# Minibinder design against the acetolactate synthase small subunit

The target was the small subunit of bacterial acetolactate synthase.

Target sequence: MKHTISVLVENHSGVLSRISGLFSRRGFNIESLAVGPTNDESISRITIVADGDDHTVEQIEKQLNKLIEVIKVKTFGRDEFVARELMIVKVNAPADKRSEIMTIAEITGAKVMDITLTTMTLEICDRYDRLCRFEKVIEPYGILEMARTGTVAVERGAEYFSAKK

Starting binder: SRPRWRVRVIASQVDDHGYLWALVRGTNDRGETRYFPFVLKLQPDDEVDDVLDDILELVQAVVANN

Computed backbone of the complex, before any changes:
Amino acid sequence: MKHTISVLVENHSGVLSRISGLFSRRGFNIESLAVGPTNDESISRITIVADGDDHTVEQIEKQLNKLIEVIKVKTFGRDEFVARELMIVKVNAPADKRSEIMTIAEITGAKVMDITLTTMTLEICDRYDRLCRFEKVIEPYGILEMARTGTVAVERGAEYFSAKK
Amino acid sequence: SRPRWRVRVIASQVDDHGYLWALVRGTNDRGETRYFPFVLKLQPDDEVDDVLDDILELVQAVVANN
């Protein structure tokens, strides 16, 4: 089962090295990891997607909470969060395939960002599972280049998760 | 057995606000590819190459059990 975990950390030199030490000793199955800023310049957010049972998630949380730089760790329940990942992909799109790829983009909500005589570049921002399906559908045309950001997530509702006071 | 992963920084830049932007690509001997993005505010005592090494170490630790 996949779990989305949000971790707020202080922007301290060496914090990533301390986190990597925890993961290399434990054998956790981490599907996705993304690091980015928050609205507080001194704090970064790490969004982790882990595959495992409830015991696995408890161990990840326990280990992360041992680090001084870790301010807060939250594992989201199934419907407790909003998550998005951005994919930009360049596909082989000769003239006789272009209409098919345009239809796929329309159905999936992808945006056409660039067209050449032989390629199309598409942007899609959606949940991890929908990006995986999109990738499978476009793969037969030939994926020439792809970049993904990993998942970022925040909690739904009025609750918020910030060190700022 | 678990596949062997190679990880590499394929793009990095420091912007005008002191943020390091880095994209790491992992590939394995089964032909799978994964990407790991980082946007980090550099601290006054950071050297860019040292931070990139920490990023690579973290990504290597993440993929080792995949």

All structures and outcomes here are plausible but untested predictions from a structural model.

## The third strand and the helix

The first variant combined R34I, F36D, P37G and I55Y, and its predicted binding was greatly compromised. Binder P37 had rested on target A34 and T149 and made a backbone hydrogen bond with target V35, while the other three residues only grazed the target. The variant had no reliable placement, and no single mutation could be blamed.

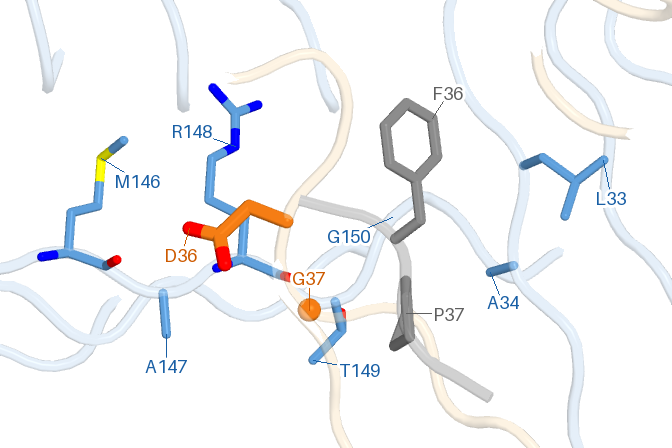
P37G and F36D, overlaid on the earlier design's pose near target L33, A34 and T149, with old side chains gray, new ones orange and target residues blue. Here and below, any dashes link polar atoms that lie close in one sampled model; the description keeps to bonds found in a majority of the models.

Q43L with L58Q performed far worse in the model than the current lead, still the starting binder. Binder Q43 had hydrogen-bonded to the backbone of target N11, and L58 on the helix had lain against target L16, I19, S20, F23 and L33. No dependable complex emerged. Leucine cannot make that side-chain bond, and glutamine probably suited the mostly hydrophobic patch poorly.

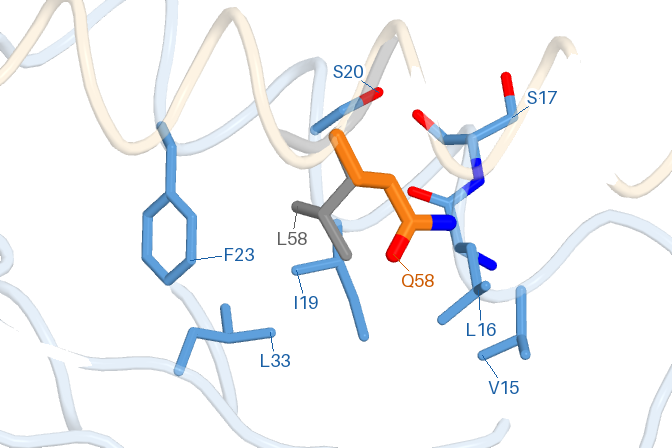
L58Q, overlaid on the earlier design's pose near target L16, I19, F23 and L33.

Under L40R and N66E, predicted binding was impaired, and the binder's position became uncertain. Binder L40 had touched target V35, and N66 had hydrogen-bonded to the backbone of target I30. Either a charge beside the valine or the loss of asparagine's donor group could have contributed.

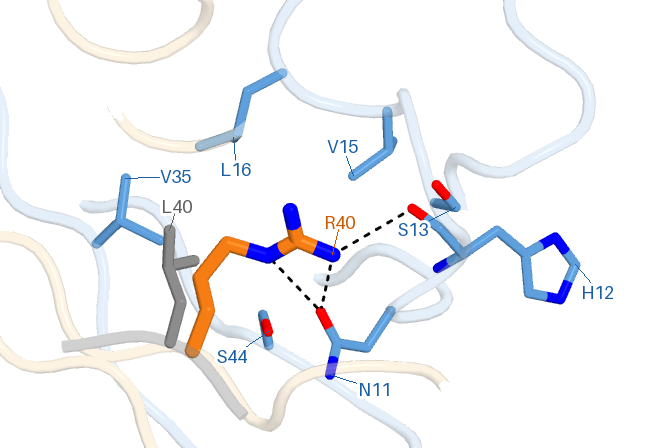
L40R near target S13, L16 and V35.

The L23M and A61Y variant was predicted to bind much worse and found no settled placement. Binder L23 had made no consistent contact, whereas A61 sat against target S20 and F23. Tyrosine may have been too bulky there, though it was not tested alone.

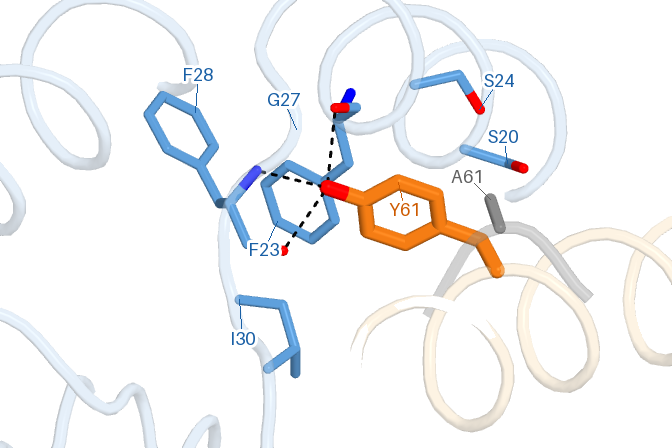
A61Y near target S20, F23 and S24.

## The strands facing the target's sheet

Y19L pushed predicted binding downward. Binder Y19, on the second strand, had lain against target P37, and with leucine the complex could not be modelled reliably. Aromatic rings stack well on proline, which may explain the loss.

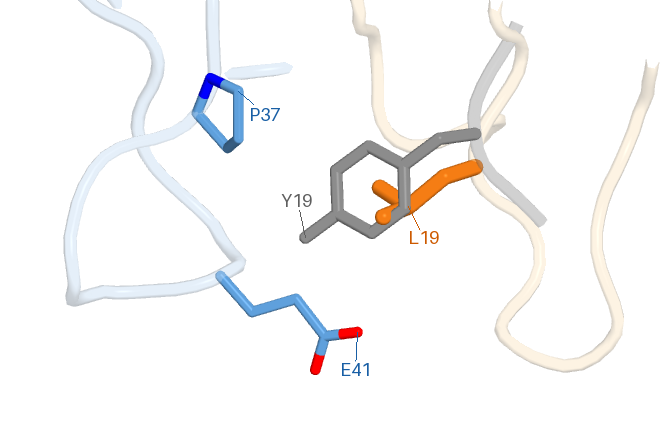
Y19L near target P37 and E41.

Predicted affinity improved greatly with P37S, which became the current lead. Serine gave up the proline's contact with target A34 but kept the backbone bond to target V35 and the packing on T149. It added both backbone and side-chain hydrogen bonds to the T149 backbone. Proline has neither a backbone NH nor a hydroxyl, so serine probably let this strand bond more fully to the target. Nearby, binder R34 gained a bond to the backbone of target I30 and contact with E31, and binder Y35 reached target R148.

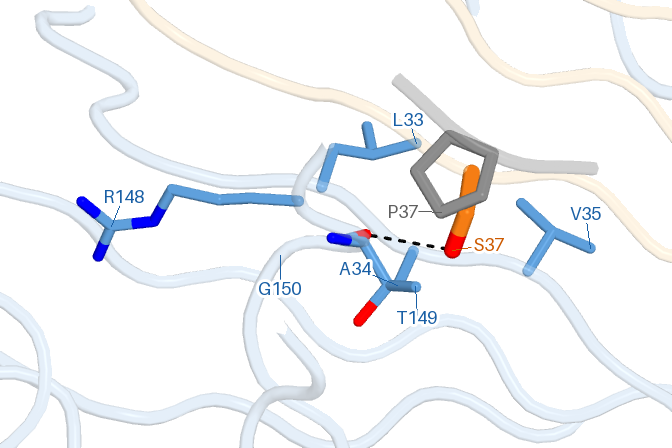
P37S near target A34, V35 and T149.

Y35N with D45L outperformed the current lead in the model, and both were carried forward. Binder Y35 had covered target M146, A147 and R148, while asparagine touched only R148. L45 lost the aspartate's bond to target S13, and binder R34 lost its bond to target I30. However, binder R25 gained one to the backbone of target M146, perhaps using room left by the tyrosine. The two mutations' contributions could not be separated.

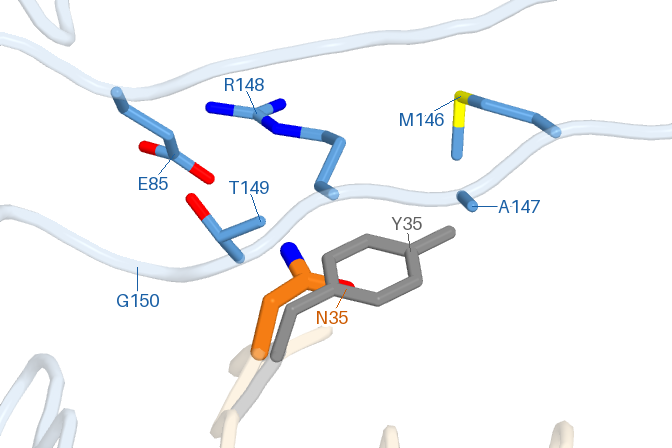
Y35N near target M146, A147 and R148.

Predicted binding under L23Q and F36A was severely impaired. Binder L23, by now resting on target T149, exchanged that contact for a glutamine bond to the backbone of target R148. Binder F36 had spanned target S32 and L33, but alanine reached only L33. The binder also lost L40's contact with target V35 and N66's bond to target I30. One new hydrogen bond apparently could not replace these interactions.

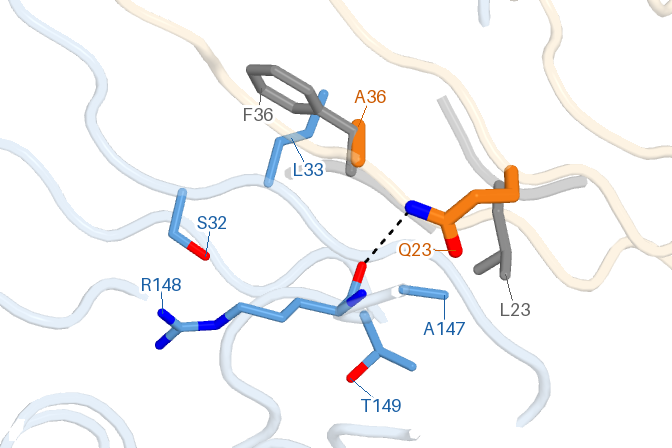
F36A and L23Q near target S32, L33, R148 and T149.

## The helix, the loops and position 35

The D46N and L58N variant was expected to bind worse. Binder N46 lost the aspartate's bond to target S13. N58 touched target L16 and hydrogen-bonded to S17 and S20, but left I19 and F23, which the leucine had covered. Binder V62 also left target F23, and Q43 lost its bond to target N11. Despite a new salt bridge from binder R34 to target E31, the result suggested that this patch preferred hydrophobic cover.

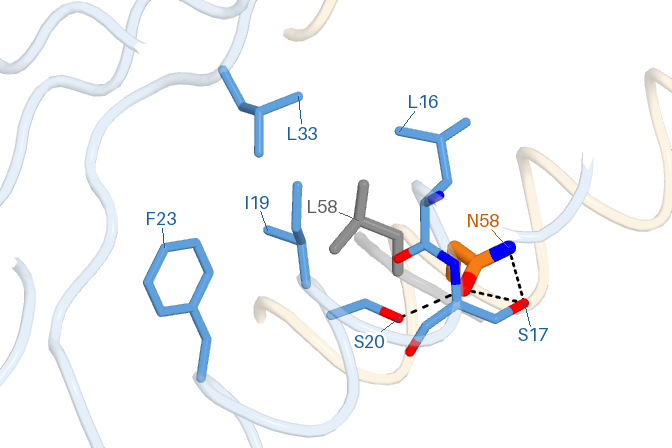
L58N near target S17, I19, S20 and F23.

N35V with E57D drove predicted binding sharply downward. Valine still touched target R148, as binder N35 had, and position 57 barely met the target with either acid. The larger changes lay elsewhere: binder R25 lost its bond to target M146, L23 left target T149, and F36 left target S32. These losses may have outweighed new contacts from binder R34 to target I30 and from binder L40 to target L16.

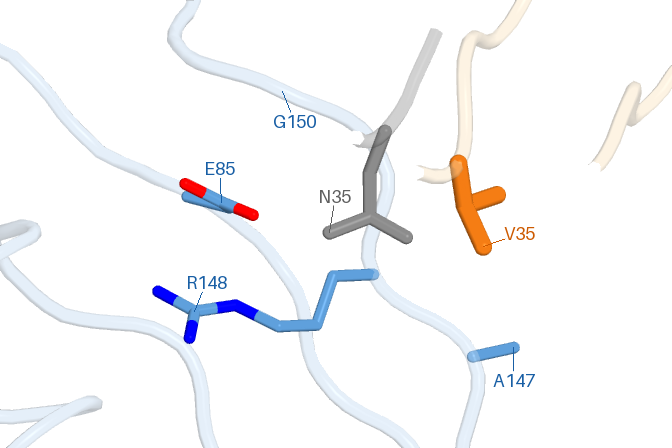
N35V near target E85, A147 and R148.

Predicted affinity improved with V39A, D46Y, A61V and N66V together, and this variant became the current lead. Binder A39 kept the backbone bond to target V35 but no longer touched target P37. Y46 packed against target S13 instead of hydrogen-bonding to it. Binder A61 had been touching only target S24, and valine added S20 and F23, plausibly filling the space between the helices, although binder V62 left F23. V66 gave up the asparagine's bond to target I30 and only brushed N29, while binder R34 bonded to both. Binder L40 shifted from target V35 to L16. No one mutation could be credited.

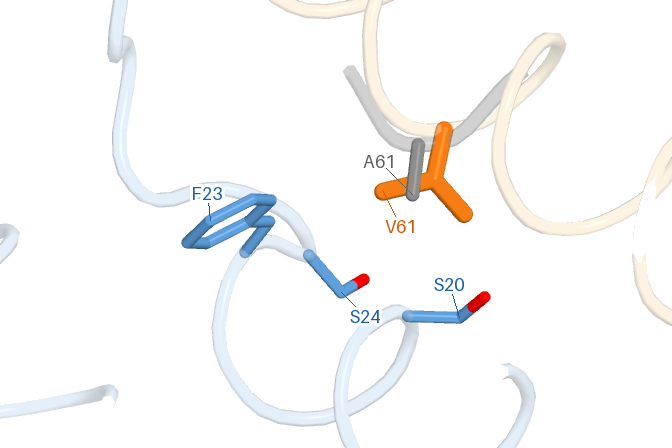
A61V near target S20, F23 and S24.

V66M performed far worse than the current lead in the model. Where valine had brushed target N29, methionine lay against target E31. Binder R34 lost its bonds to target N29 and I30, and L23 left target T149. The longer side chain may have displaced the arginine, a cost that gains elsewhere, including a salt bridge from binder K41 to target E41, did not offset.

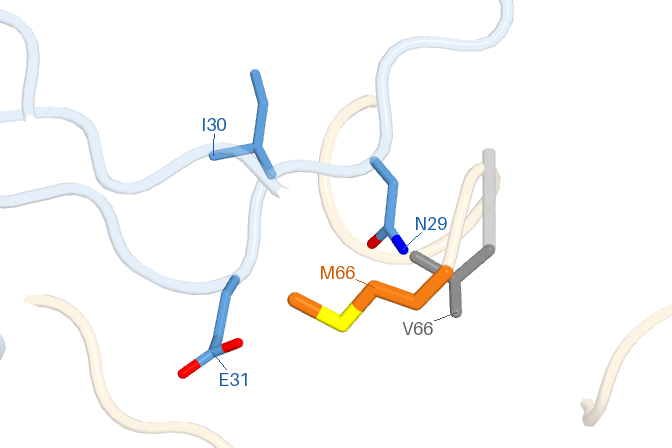
V66M near target N29, I30 and E31.

## The paired strands and their side chains

With R8E, N35V, S37L and A39P, predicted binding was badly impaired and no credible complex formed. Binder R8 had no regular contact, and N35 had touched target R148. S37 had made backbone bonds with target L33, V35 and T149, and A39 with target V35. Leucine removed the hydroxyl at 37 and proline the backbone NH at 39, either of which might have disrupted the pairing.

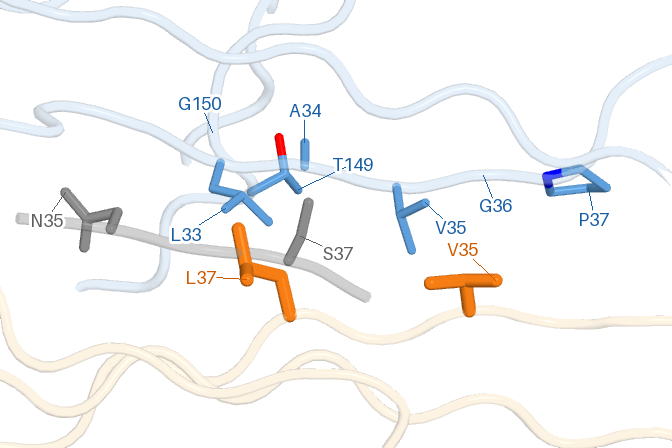
S37L and N35V near target L33, V35 and T149.

N35V alone was predicted to bind much worse. Valine kept the asparagine's contact with target R148 and added T149, and binder L40 regained target V35, so the contacts did not explain the drop. This mutation could nevertheless have accounted for much of the loss in both earlier variants that contained it.

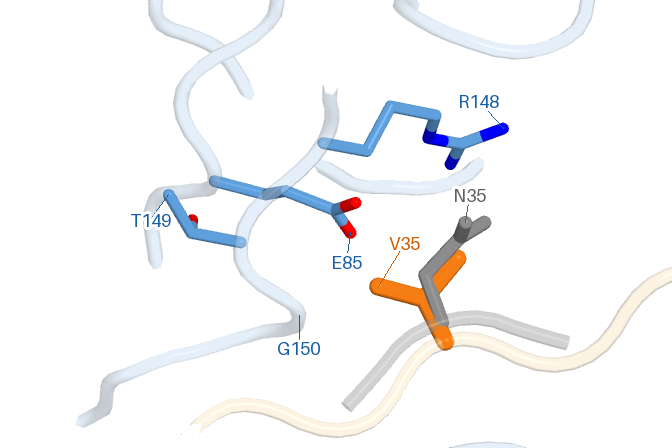
N35V near target E85, R148 and T149.

Y19F with F38Y sent predicted binding steeply downward, leaving the binder without a reliable placement. Binder Y19 had rested on target P37, and F38 on target L16, L33 and V35. A hydroxyl at 38 may have been unwelcome among those hydrophobic side chains. Equally, position 19 may have needed its hydroxyl, which the earlier leucine also lacked.

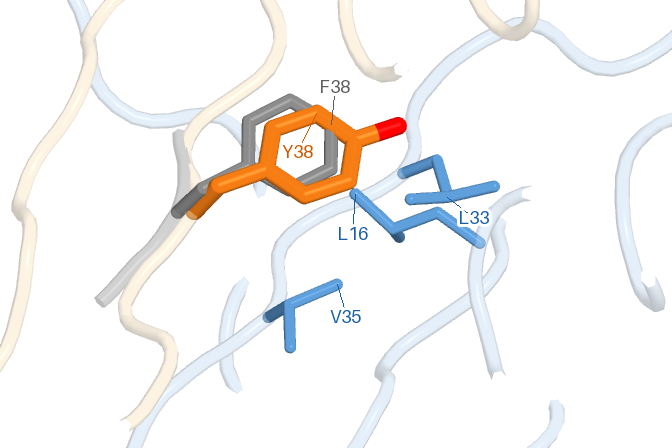
F38Y near target L16, L33 and V35.

Predicted affinity was greatly compromised by S37P and A39V, which restored two starting residues. The binder could no longer be placed with confidence. Both positions had made backbone bonds with target V35, and S37 also with target L33 and T149. Proline's inability to donate hydrogen bonds was the likelier cause, since valine at 39 had been compatible with earlier leads.

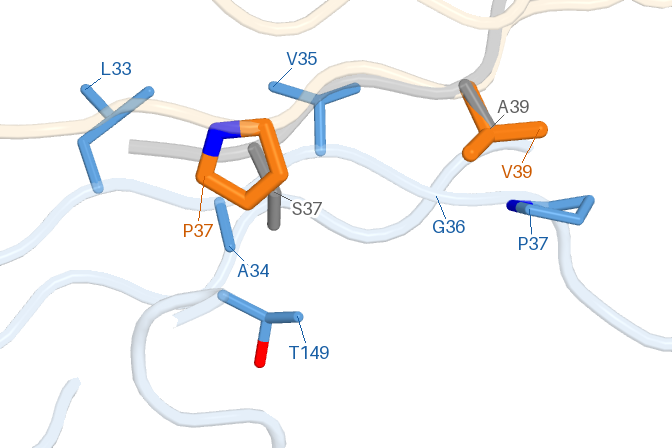
S37P and A39V near target L33, V35, P37 and T149.

A39S with Y46Q performed on par with the current lead in the model and was not adopted. Serine kept the alanine's backbone bond to target V35, glutamine touched target S13 as tyrosine had, and binder L40 regained target V35. Both positions appeared to tolerate these polar replacements.

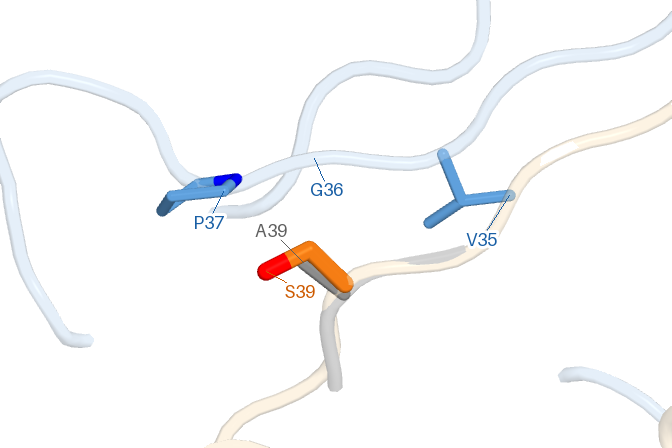
A39S near target V35, G36 and P37.

## What the target wants

The best design carried Y35N, P37S, V39A, D45L, D46Y, A61V and N66V. It had a confidently modelled interface and was predicted to bind far better than the starting binder.

Final binder: SRPRWRVRVIASQVDDHGYLWALVRGTNDRGETRNFSFALKLQPLYEVDDVLDDILELVQVVVANV

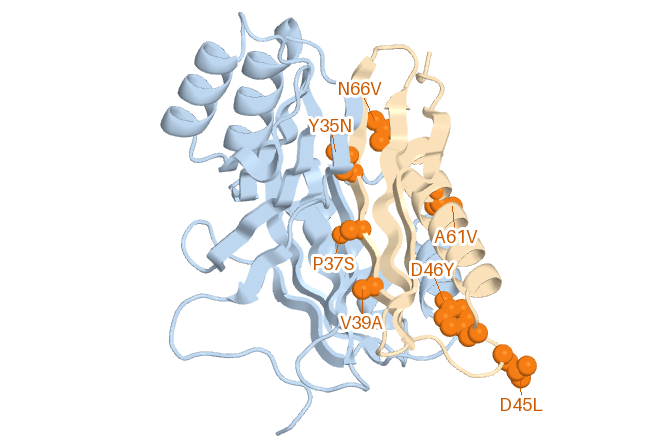
The final complex, with the target pale blue, the binder pale orange and side chains that differ from the start as orange spheres.

The predictions favored a binder strand paired with target L33, V35 and T149. Serine at binder position 37 gave the only gain traced to a single mutation, and alanine or serine served at 39. Asparagine suited 35, beside target R148. Arginines at binder 25 and 34 flanked the pairing, bonding to target M146 and to N29 and I30 respectively.

The model also favored hydrophobic cover over target L16, I19, F23, L33 and V35, supplied by binder F38, L40, L58 and V61. Binder Y19 against target P37 was worth keeping, as probably were L23 and F36, while position 46 seemed permissive.

The clearest mutations to avoid were leucine at binder 19, valine at 35 and methionine at 66. Evidence from combined mutations also argued against proline at 37 or 39, polar or charged replacements at 38, 40 and 58, and a large aromatic ring at 61.